The target was an rRNA small subunit methyltransferase F RNA-binding PUA-like domain-containing protein from Candidatus Woesearchaeota, possibly a single domain of it. The site combined helices, strands and loops, with hydrophobic side chains lying among charged ones, and the binder was a 64-residue minibinder.

Target sequence: MMKREFLRSREVKEFSRMVFEQWGAVPELFDKVVFVKSKDKIYIVNRDIERLDLGQLRINSYGIYIAELKNTQVRLSIEGSQLVGPVATKNIHEISESQLKDWLRGLDLSVDGNYDGFVILKCNGDFVGSGKFRDGVVFNYVPKARRLLDIH

Starting binder sequence: MITVTYKINEIKPRKVFNKVYASATIEDSKGRKSTNDFIVIVAKGLSEEEIFEVGKEGFPFTEQ

A model of the two together, with the target as the first chain:
């Protein structure tokens, strides 16, 4: 009807478990927000959103997009990586400035390391998304609209 | 009517991109508000208008 789907407590715990399994930690912010799901995409908003009468507004039309569910794994958005990356203890990889430019242009990266599932990319203290790791490559999921290709 | 207002709080330069610290405030028809702070990574050299449009992508707003 008005709101499509706030995650219930059990669903939040399951999402948090998946994040913990992939990156070894869960950010404290997860206790201070509400989660919204539309299809496979996960959004967060401050809890005080619950005080508003949002009426007929579709729930998936607001909130900070942080993740997409991929079967049993989580792919973090750029913004999601900024939340999880600071606390991550595994599946996080430091890249060079040259690799950062390639990544933000939409290219897959060849990386040294061995990871499982989706890997958060970090450069000089900045977290810039995540990608699936396979055979020495982190695959790029930076959306076309978020790519830094403005020379075109 | 539900409205969303965006504000750029700070633009922090980094080597490859700029980090924009922004807020989005949702207000319902009775004047109740919820504000969410977020950070958006943007290209260097963008105008204020272009930065504003990227900031909105970090907190999407649907048509009423």
């Amino acid at each position: 009807m008005m709101k499509r789907e706030f995650l219930r407590s059990r669903e939040v715990k399951e999402f948090s478990r998946m994040v913990f399994e992939q990156w070894g930690a869960v950010p404290e912010l997860f206790d201070k927000v509400v989660f919204v799901k539309s299809k496979d995409k996960i959004y967060i908003v401050n809890r005080d959103i619950e005080r508003l009468d949002l009426g007929q507004l579709r729930i998936n039309s607001y909130g900070i997009y942080i993740a997409e569910l991929k079967n049993t794994q989580v792919r973090l958005s750029i913004e999601g990586s900024q939340l999880v990356g600071p606390v991550a203890t595994k599946n996080i990889h430091e890249i060079s400035e040259s690799q950062l430019k390639d990544w933000l242009r939409g290219l897959d990266l060849s990386v040294d390391g061995n990871y499982d599932g989706f890997v958060i990319l970090k450069c000089n203290g900045d977290f810039v998304g995540s990608g699936k790791f396979r055979d020495g490559v982190v695959f790029n999921y930076v959306p076309k609209a978020r790519r830094l290709l403005d020379i075109h | 009517m539900i409205t969303v207002t965006y504000k750029i709080n700070e633009i922090k330069p980094r080597k490859v991109f700029n980090k924009v610290y922004a807020s989005a405030t949702i207000e319902d028809s009775k004047g109740r508000k919820s504000t969410n702070d977020f950070i958006v990574i943007v290209a260097k050299g963008l105008s204020e208008e272009e930065i504003f449009e990227v900031g909105k992508e970090g907190f999407p707003f649907t048509e009423q």

All structures and outcomes were computed rather than measured, with the effect of each change deduced from the predicted interface. Each variant was made from, and compared with, the best design up to that point, called the reference.

## Variant 1

With S to T at position 34 (strand 3) and E to I at position 63 (strand 4), computed binding went up. Like serine, threonine hydrogen-bonded to target D48 and lay against I49 and L52. The isoleucine grazed target L57, whereas glutamate had lacked a steady partner. Extra nonpolar surface may have suited this hydrophobic region, although neither change was tested alone. Both were carried forward.

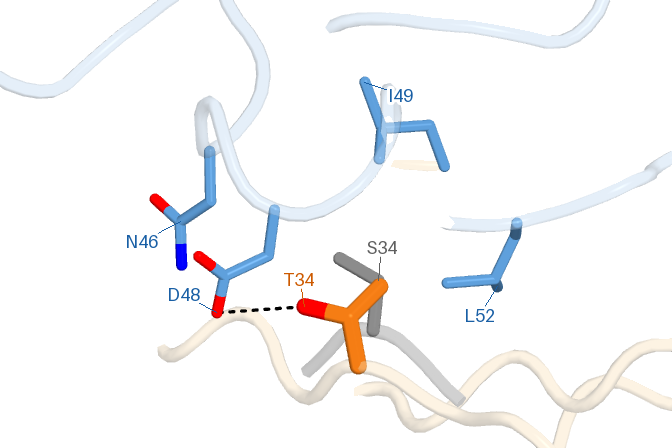
S to T at binder position 34 near target N46, D48, I49 and L52, with the old side chain gray, the new one orange and target residues blue. Only one of the repeated predictions is pictured each time, with dashes for its possible hydrogen bonds; the discussion ignores those that don't recur across predictions.

## Variant 2

Changing I to L at position 26 (strand 2) and F to L at position 38 (strand 3) gave a poorer predicted binder. Binder residue 26 traded target L54 for Y62, and residue 38 settled more firmly against target I64. Elsewhere, binder helix 1 lost hydrogen bonds to target Y65 and R146, which may have outweighed the new packing. The reference was retained.

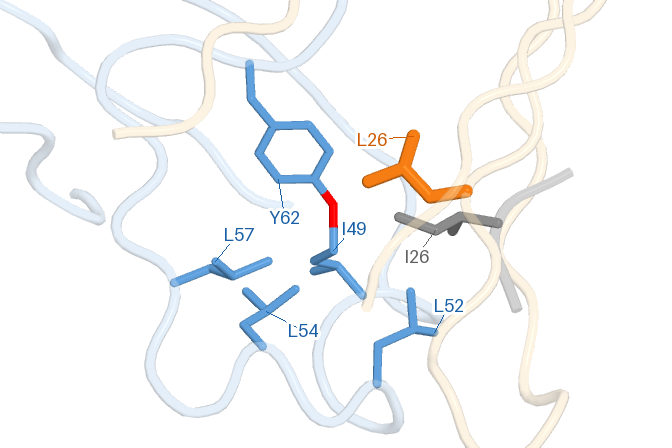
I to L at binder position 26, with target I49, L52, L54, L57 and Y62.

## Variant 3

The variant carrying A to L at position 43 (a loop) and F to M at position 61 (strand 4) was expected to be a weaker binder. Leucine reached target R147, L148 and L149, where alanine had only brushed L148. Methionine lay against target I59 and Y62, whereas the phenyl ring had met V45 and I49. Binder helix 1 again lost its hydrogen bonds to target Y65 and R146. The added loop contacts apparently did not compensate, and neither change was kept.

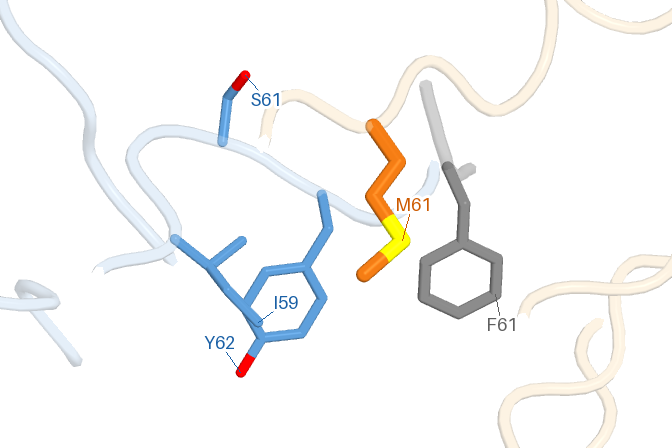
F to M at binder position 61, with the old binder superposed on the new pose beside target I59, S61 and Y62.

## Variant 4

After K to Y at position 19 (strand 2) and R to Y at position 32 (strand 3), computed binding stayed about the same. Binder Y19 replaced a salt bridge to target D126 with a hydrogen bond and packing against the same residue, plausibly an even exchange. Position 32 remained peripheral, skimming target R51 and L52. The reference stood.

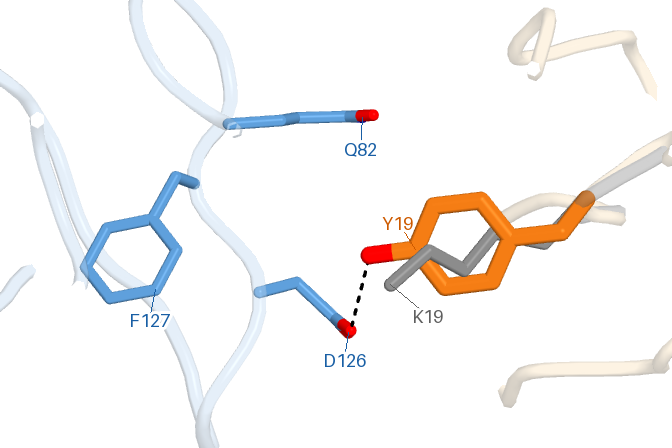
K to Y at binder position 19, with target Q82, D126 and F127.

## Variant 5

Together, D to A at position 28 (strand 2) and E to Q at position 57 (helix 1) produced a far poorer predicted binder. In the reference, binder D28 hydrogen-bonded to the backbone of target D53, and binder E57 formed a salt bridge with target R146. Alanine could not supply that side-chain hydrogen bond, and glutamine lacked the charge, so either loss may have mattered. The variant could not be placed reliably on the target, leaving its contacts unknown, and it was discarded.

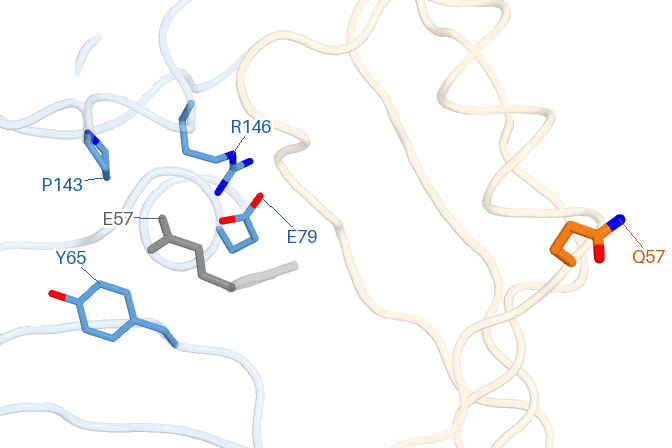
E to Q at binder position 57, with the variant overlaid on the reference pose beside target Y65, E79, P143 and R146.

## Variant 6

When R to Y at position 32 was paired with T to S at position 35, both in strand 3, computed binding went down. Tyrosine again made only glancing contact, and serine kept the backbone hydrogen bond to target N46. The backbone bond between binder E57 and target Y65 disappeared. Local contacts did not explain the decline, although losing the β-branched threonine might have loosened the strand. Both changes were dropped.

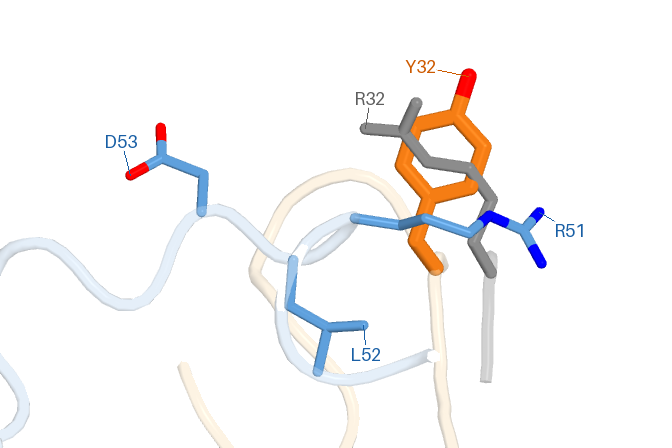
R to Y at binder position 32, with target R51, L52 and D53.

## Variant 7

With T to A at position 34 (strand 3) and V to I at position 54 (helix 1), the design was expected to be a much weaker binder. Alanine still touched target I49 and L52 but lost the hydrogen bond to D48. Isoleucine had no steady contact, whereas the valine backbone had bonded to target R146. Backbone bonds from binder E57 and P60 to target Y65 and G63 also vanished, suggesting a wider disturbance. The reference was unchanged.

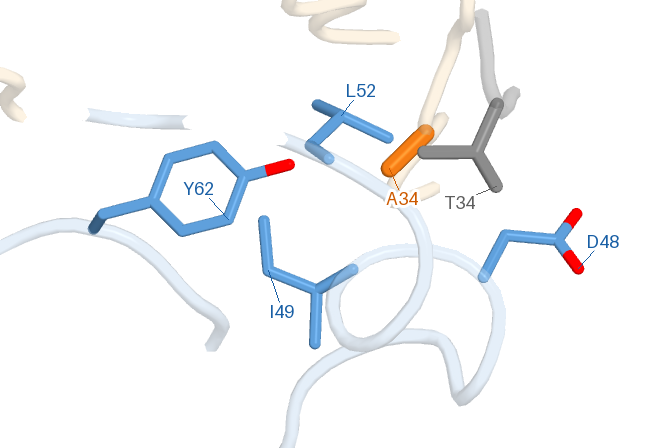
T to A at binder position 34, with target D48, I49, L52 and Y62.

## Variant 8

Changing K to Y at position 15 (a loop) and E to I at position 57 (helix 1) sent computed binding sharply down. Tyrosine stayed against target E97 and isoleucine against target R146, but the salt bridges to those residues were gone, as was the backbone bond to target Y65. Packing alone seemed a poor substitute for complementary charge, though the separate costs were unresolved. Neither change was adopted.

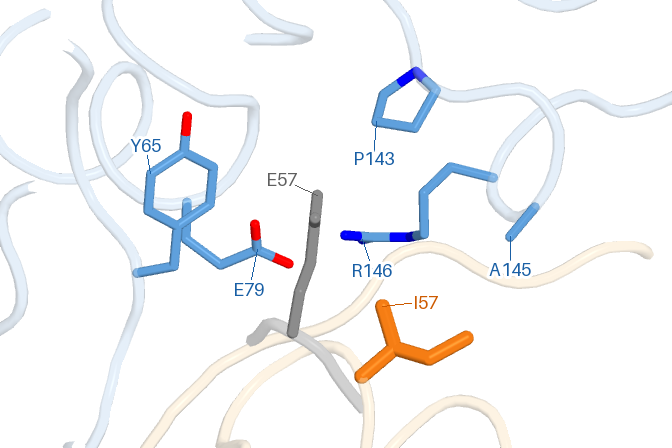
E to I at binder position 57, with target Y65, E79, P143, A145 and R146.

## Variant 9

Adjacent changes in helix 1, E to D at position 57 and G to A at position 58, yielded a better predicted binder. The shorter aspartate kept the salt bridge to target R146, rested against A145, and no longer sat close to the like-charged target E79. Where glycine had made only faint contact, alanine met target E79 and took over the backbone bond to Y65. Reduced repulsion and a steadier helix may both have contributed. This variant became the reference.

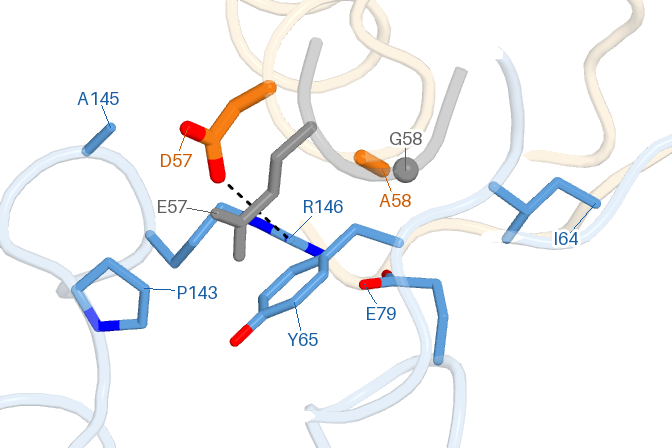
E to D at binder position 57 and G to A at position 58, with target I64, Y65, E79, P143, A145 and R146.

## Variant 10

Combining T to V at position 34 (strand 3) with F to I at position 52 (helix 1) left computed binding essentially level. Valine, similar in shape to threonine, exchanged a hydrogen bond to target N46 for packing and kept the contacts with D48, I49 and L52. Binder residue 52 had no steady target contact in either form. The reference was retained.

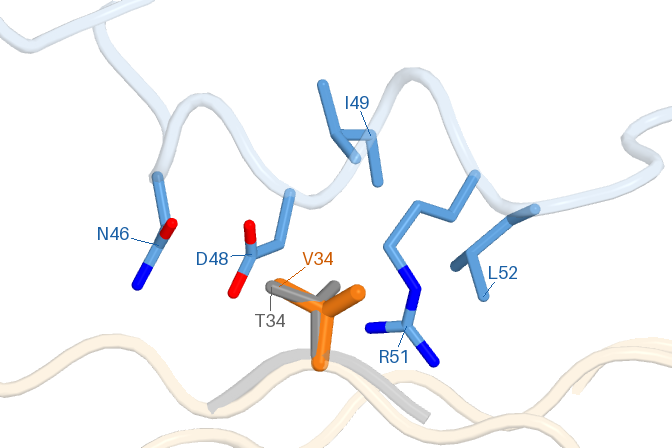
T to V at binder position 34, with target N46, D48, I49, R51 and L52.

## Variant 11

In strand 4, T to V at position 62 and I to E at position 63 gave a comparable predicted binder. Binder residue 62 kept its backbone pairing with target N60, an interaction that needed no particular side chain. Residue 63 only skirted target R58, whether nonpolar or acidic, consistent with a tolerant position. The changes were not carried forward.

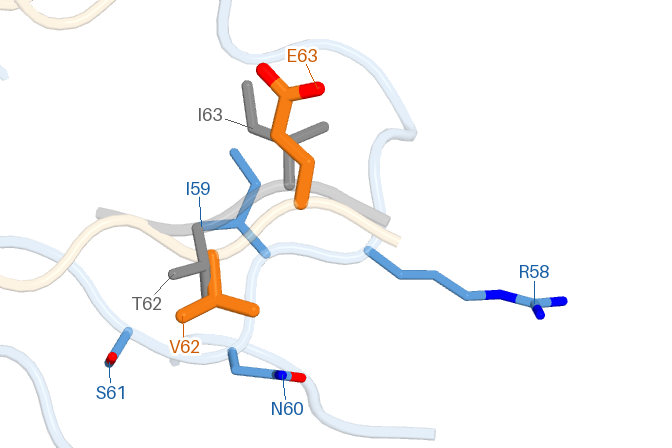
T to V at binder position 62 and I to E at position 63, with target R58, I59, N60 and S61.

## Variant 12

A variant with T to V at position 35 and I to L at position 39, both in strand 3, was expected to be a weaker binder. Leucine made firmer contact with target Q82 than isoleucine had, but binder residues 34 and 35 both lost their hydrogen bonds to target N46. Since serine at position 35 had also accompanied a decline, threonine's combination of branching and a hydroxyl may have been useful, though neither replacement was isolated. The reference stood.

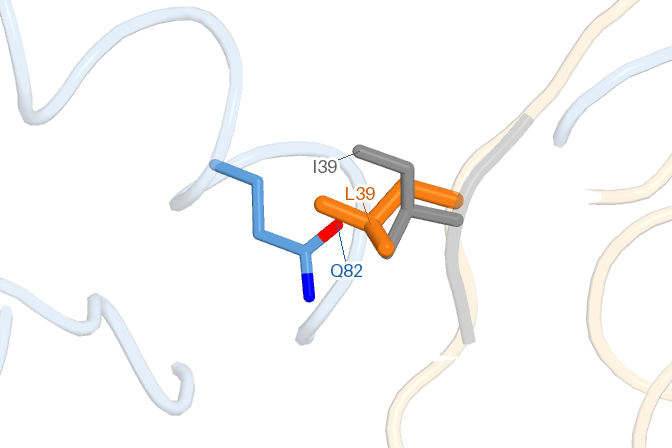
I to L at binder position 39, with target Q82.

## Variant 13

Following F to L at position 17 (a loop) and A to G at position 58 (helix 1), computed binding went down. Phenylalanine had spanned target L100, L104, D126 and V128, whereas the smaller leucine reached only L104. Glycine gave up the backbone bond to target Y65 and most of the contact with E79. Either loss could have accounted for the result, and neither change was kept.

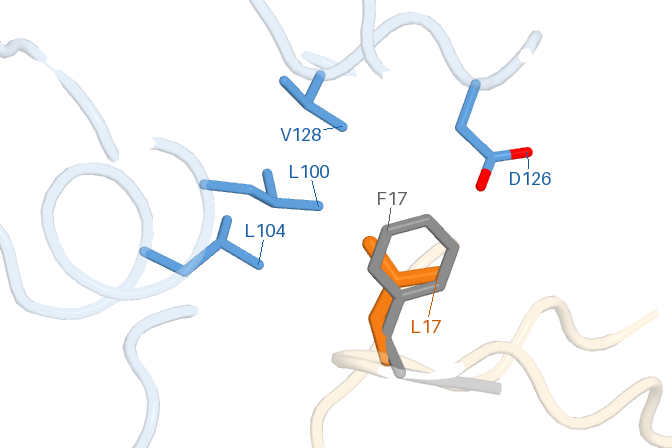
F to L at binder position 17, with target L100, L104, D126 and V128.

## Variant 14

The loop changes R to H at position 14 and V to L at position 16 made a poorer predicted binder. Arginine had formed a salt bridge with target D126 and bonded to the backbone of N124. Histidine, shorter and mostly neutral, offered only a hydrogen bond to D126. Leucine retained valine's contacts with target L100 and K101 but not E97. Weaker charge pairing was a plausible contributor, and the variant was set aside.

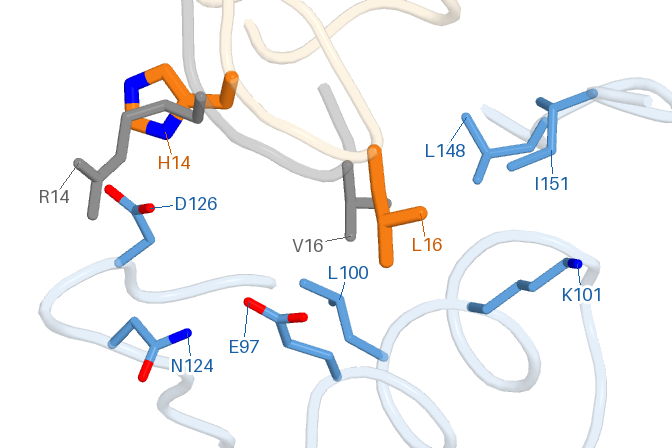
V to L at binder position 16 and R to H at position 14, with target E97, L100, K101, N124, D126, L148 and I151.

## Variant 15

With T to V at position 34 (strand 3) and G to Q at position 55 (helix 1), the design was expected to be a stronger binder. Valine again replaced the hydrogen bond to target N46 with packing, alongside D48, I49 and L52. Binder residue 55 had no steady target contact before or after, so the contacts did not explain the gain. Because the same valine had appeared in the neutral variant 10, helix stabilization on replacing glycine was a reasonable but unproven inference. Both changes entered the reference.

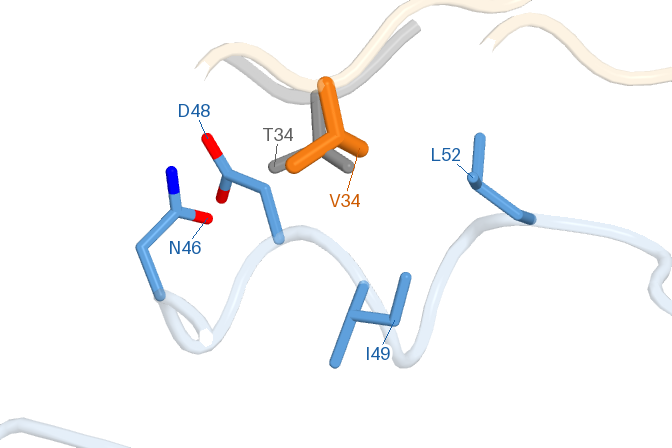
T to V at binder position 34, with target N46, D48, I49 and L52.

## Variant 16

Changing V to A at position 34 and I to L at position 41, both in strand 3, brought computed binding down. Alanine no longer reached target N46, while leucine added target I78 to the existing contact with V128. Binder D57 also lost its salt bridge to target R146. As in variant 7, alanine may have underfilled its site, although it was never tested alone. The reference was retained.

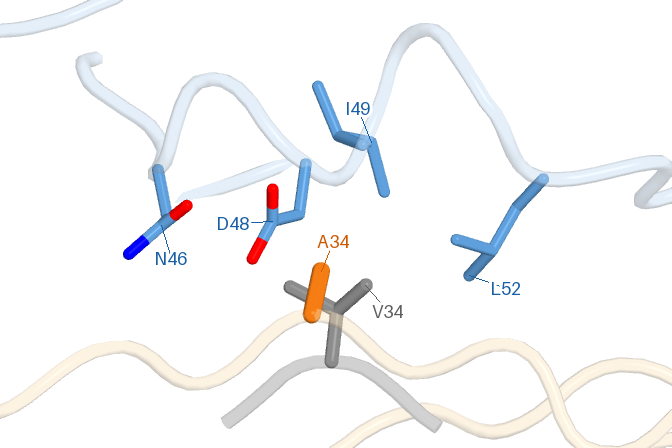
V to A at binder position 34, with target N46, D48, I49 and L52.

## Variant 17

The pairing of I to V at position 2 (a loop) and N to S at position 36 (strand 3) gave a far poorer predicted binder. Valine kept target L57 but lost L54. Asparagine had nestled against target V45 and N46 and hydrogen-bonded to the N46 backbone, whereas serine scarcely reached either. One or both side chains were probably too short, and the variant was discarded.

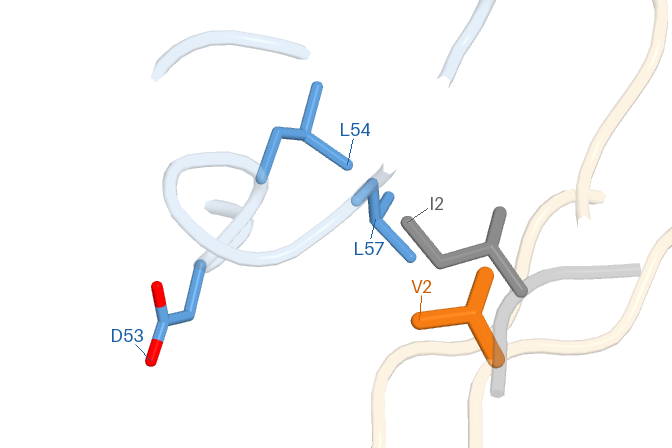
I to V at binder position 2, with target D53, L54 and L57.

## Final design and target preferences

Variant 15 was the best design overall and a far better predicted binder than the start, with a confidently modelled interface. Its net changes were S to V at position 34, G to Q at position 55, E to D at position 57, G to A at position 58 and E to I at position 63.

Final binder sequence: MITVTYKINEIKPRKVFNKVYASATIEDSKGRKVTNDFIVIVAKGLSEEEIFEVQKDAFPFTIQ

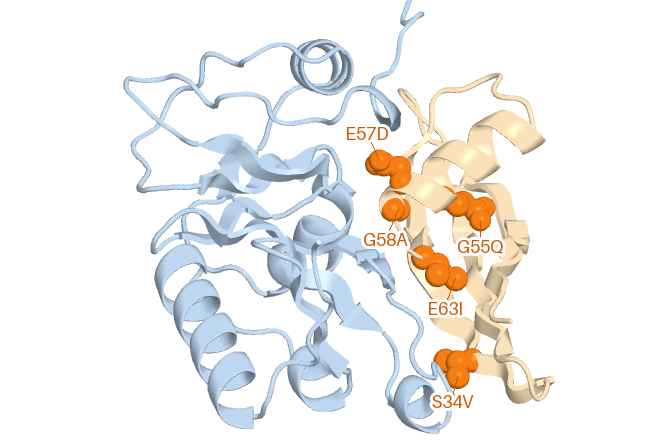
The whole final complex, with the target pale blue, the binder pale orange and side chains that differ from the start as orange spheres.

Because changes came in pairs, preferences at single positions remained inferences. The predictions favored complementary charge: a short acid at binder position 57 for target R146, arginine at 14 for target D126 and lysine at 15 for target E97. They also favored well-filled hydrophobic patches, with binder F17 across target L100, L104 and V128, binder I2 against target L54 and L57, and a β-branched valine or threonine at 34 beside target I49 and L52.

Preferred hydrogen bonds joined binder D28 to target D53, binder T35 and N36 to target N46, and the backbone of binder A58 to target Y65. Binder residues 60 to 64 added backbone pairing along target R58 to G63, and binder positions 19, 52, 62 and 63 appeared tolerant of the replacements tried. The predictions disfavored variants that removed the charge at binder positions 14, 15, 28 or 57, shrank the side chains at 2, 17, 34 or 36, or had glycine at helix positions 55 or 58.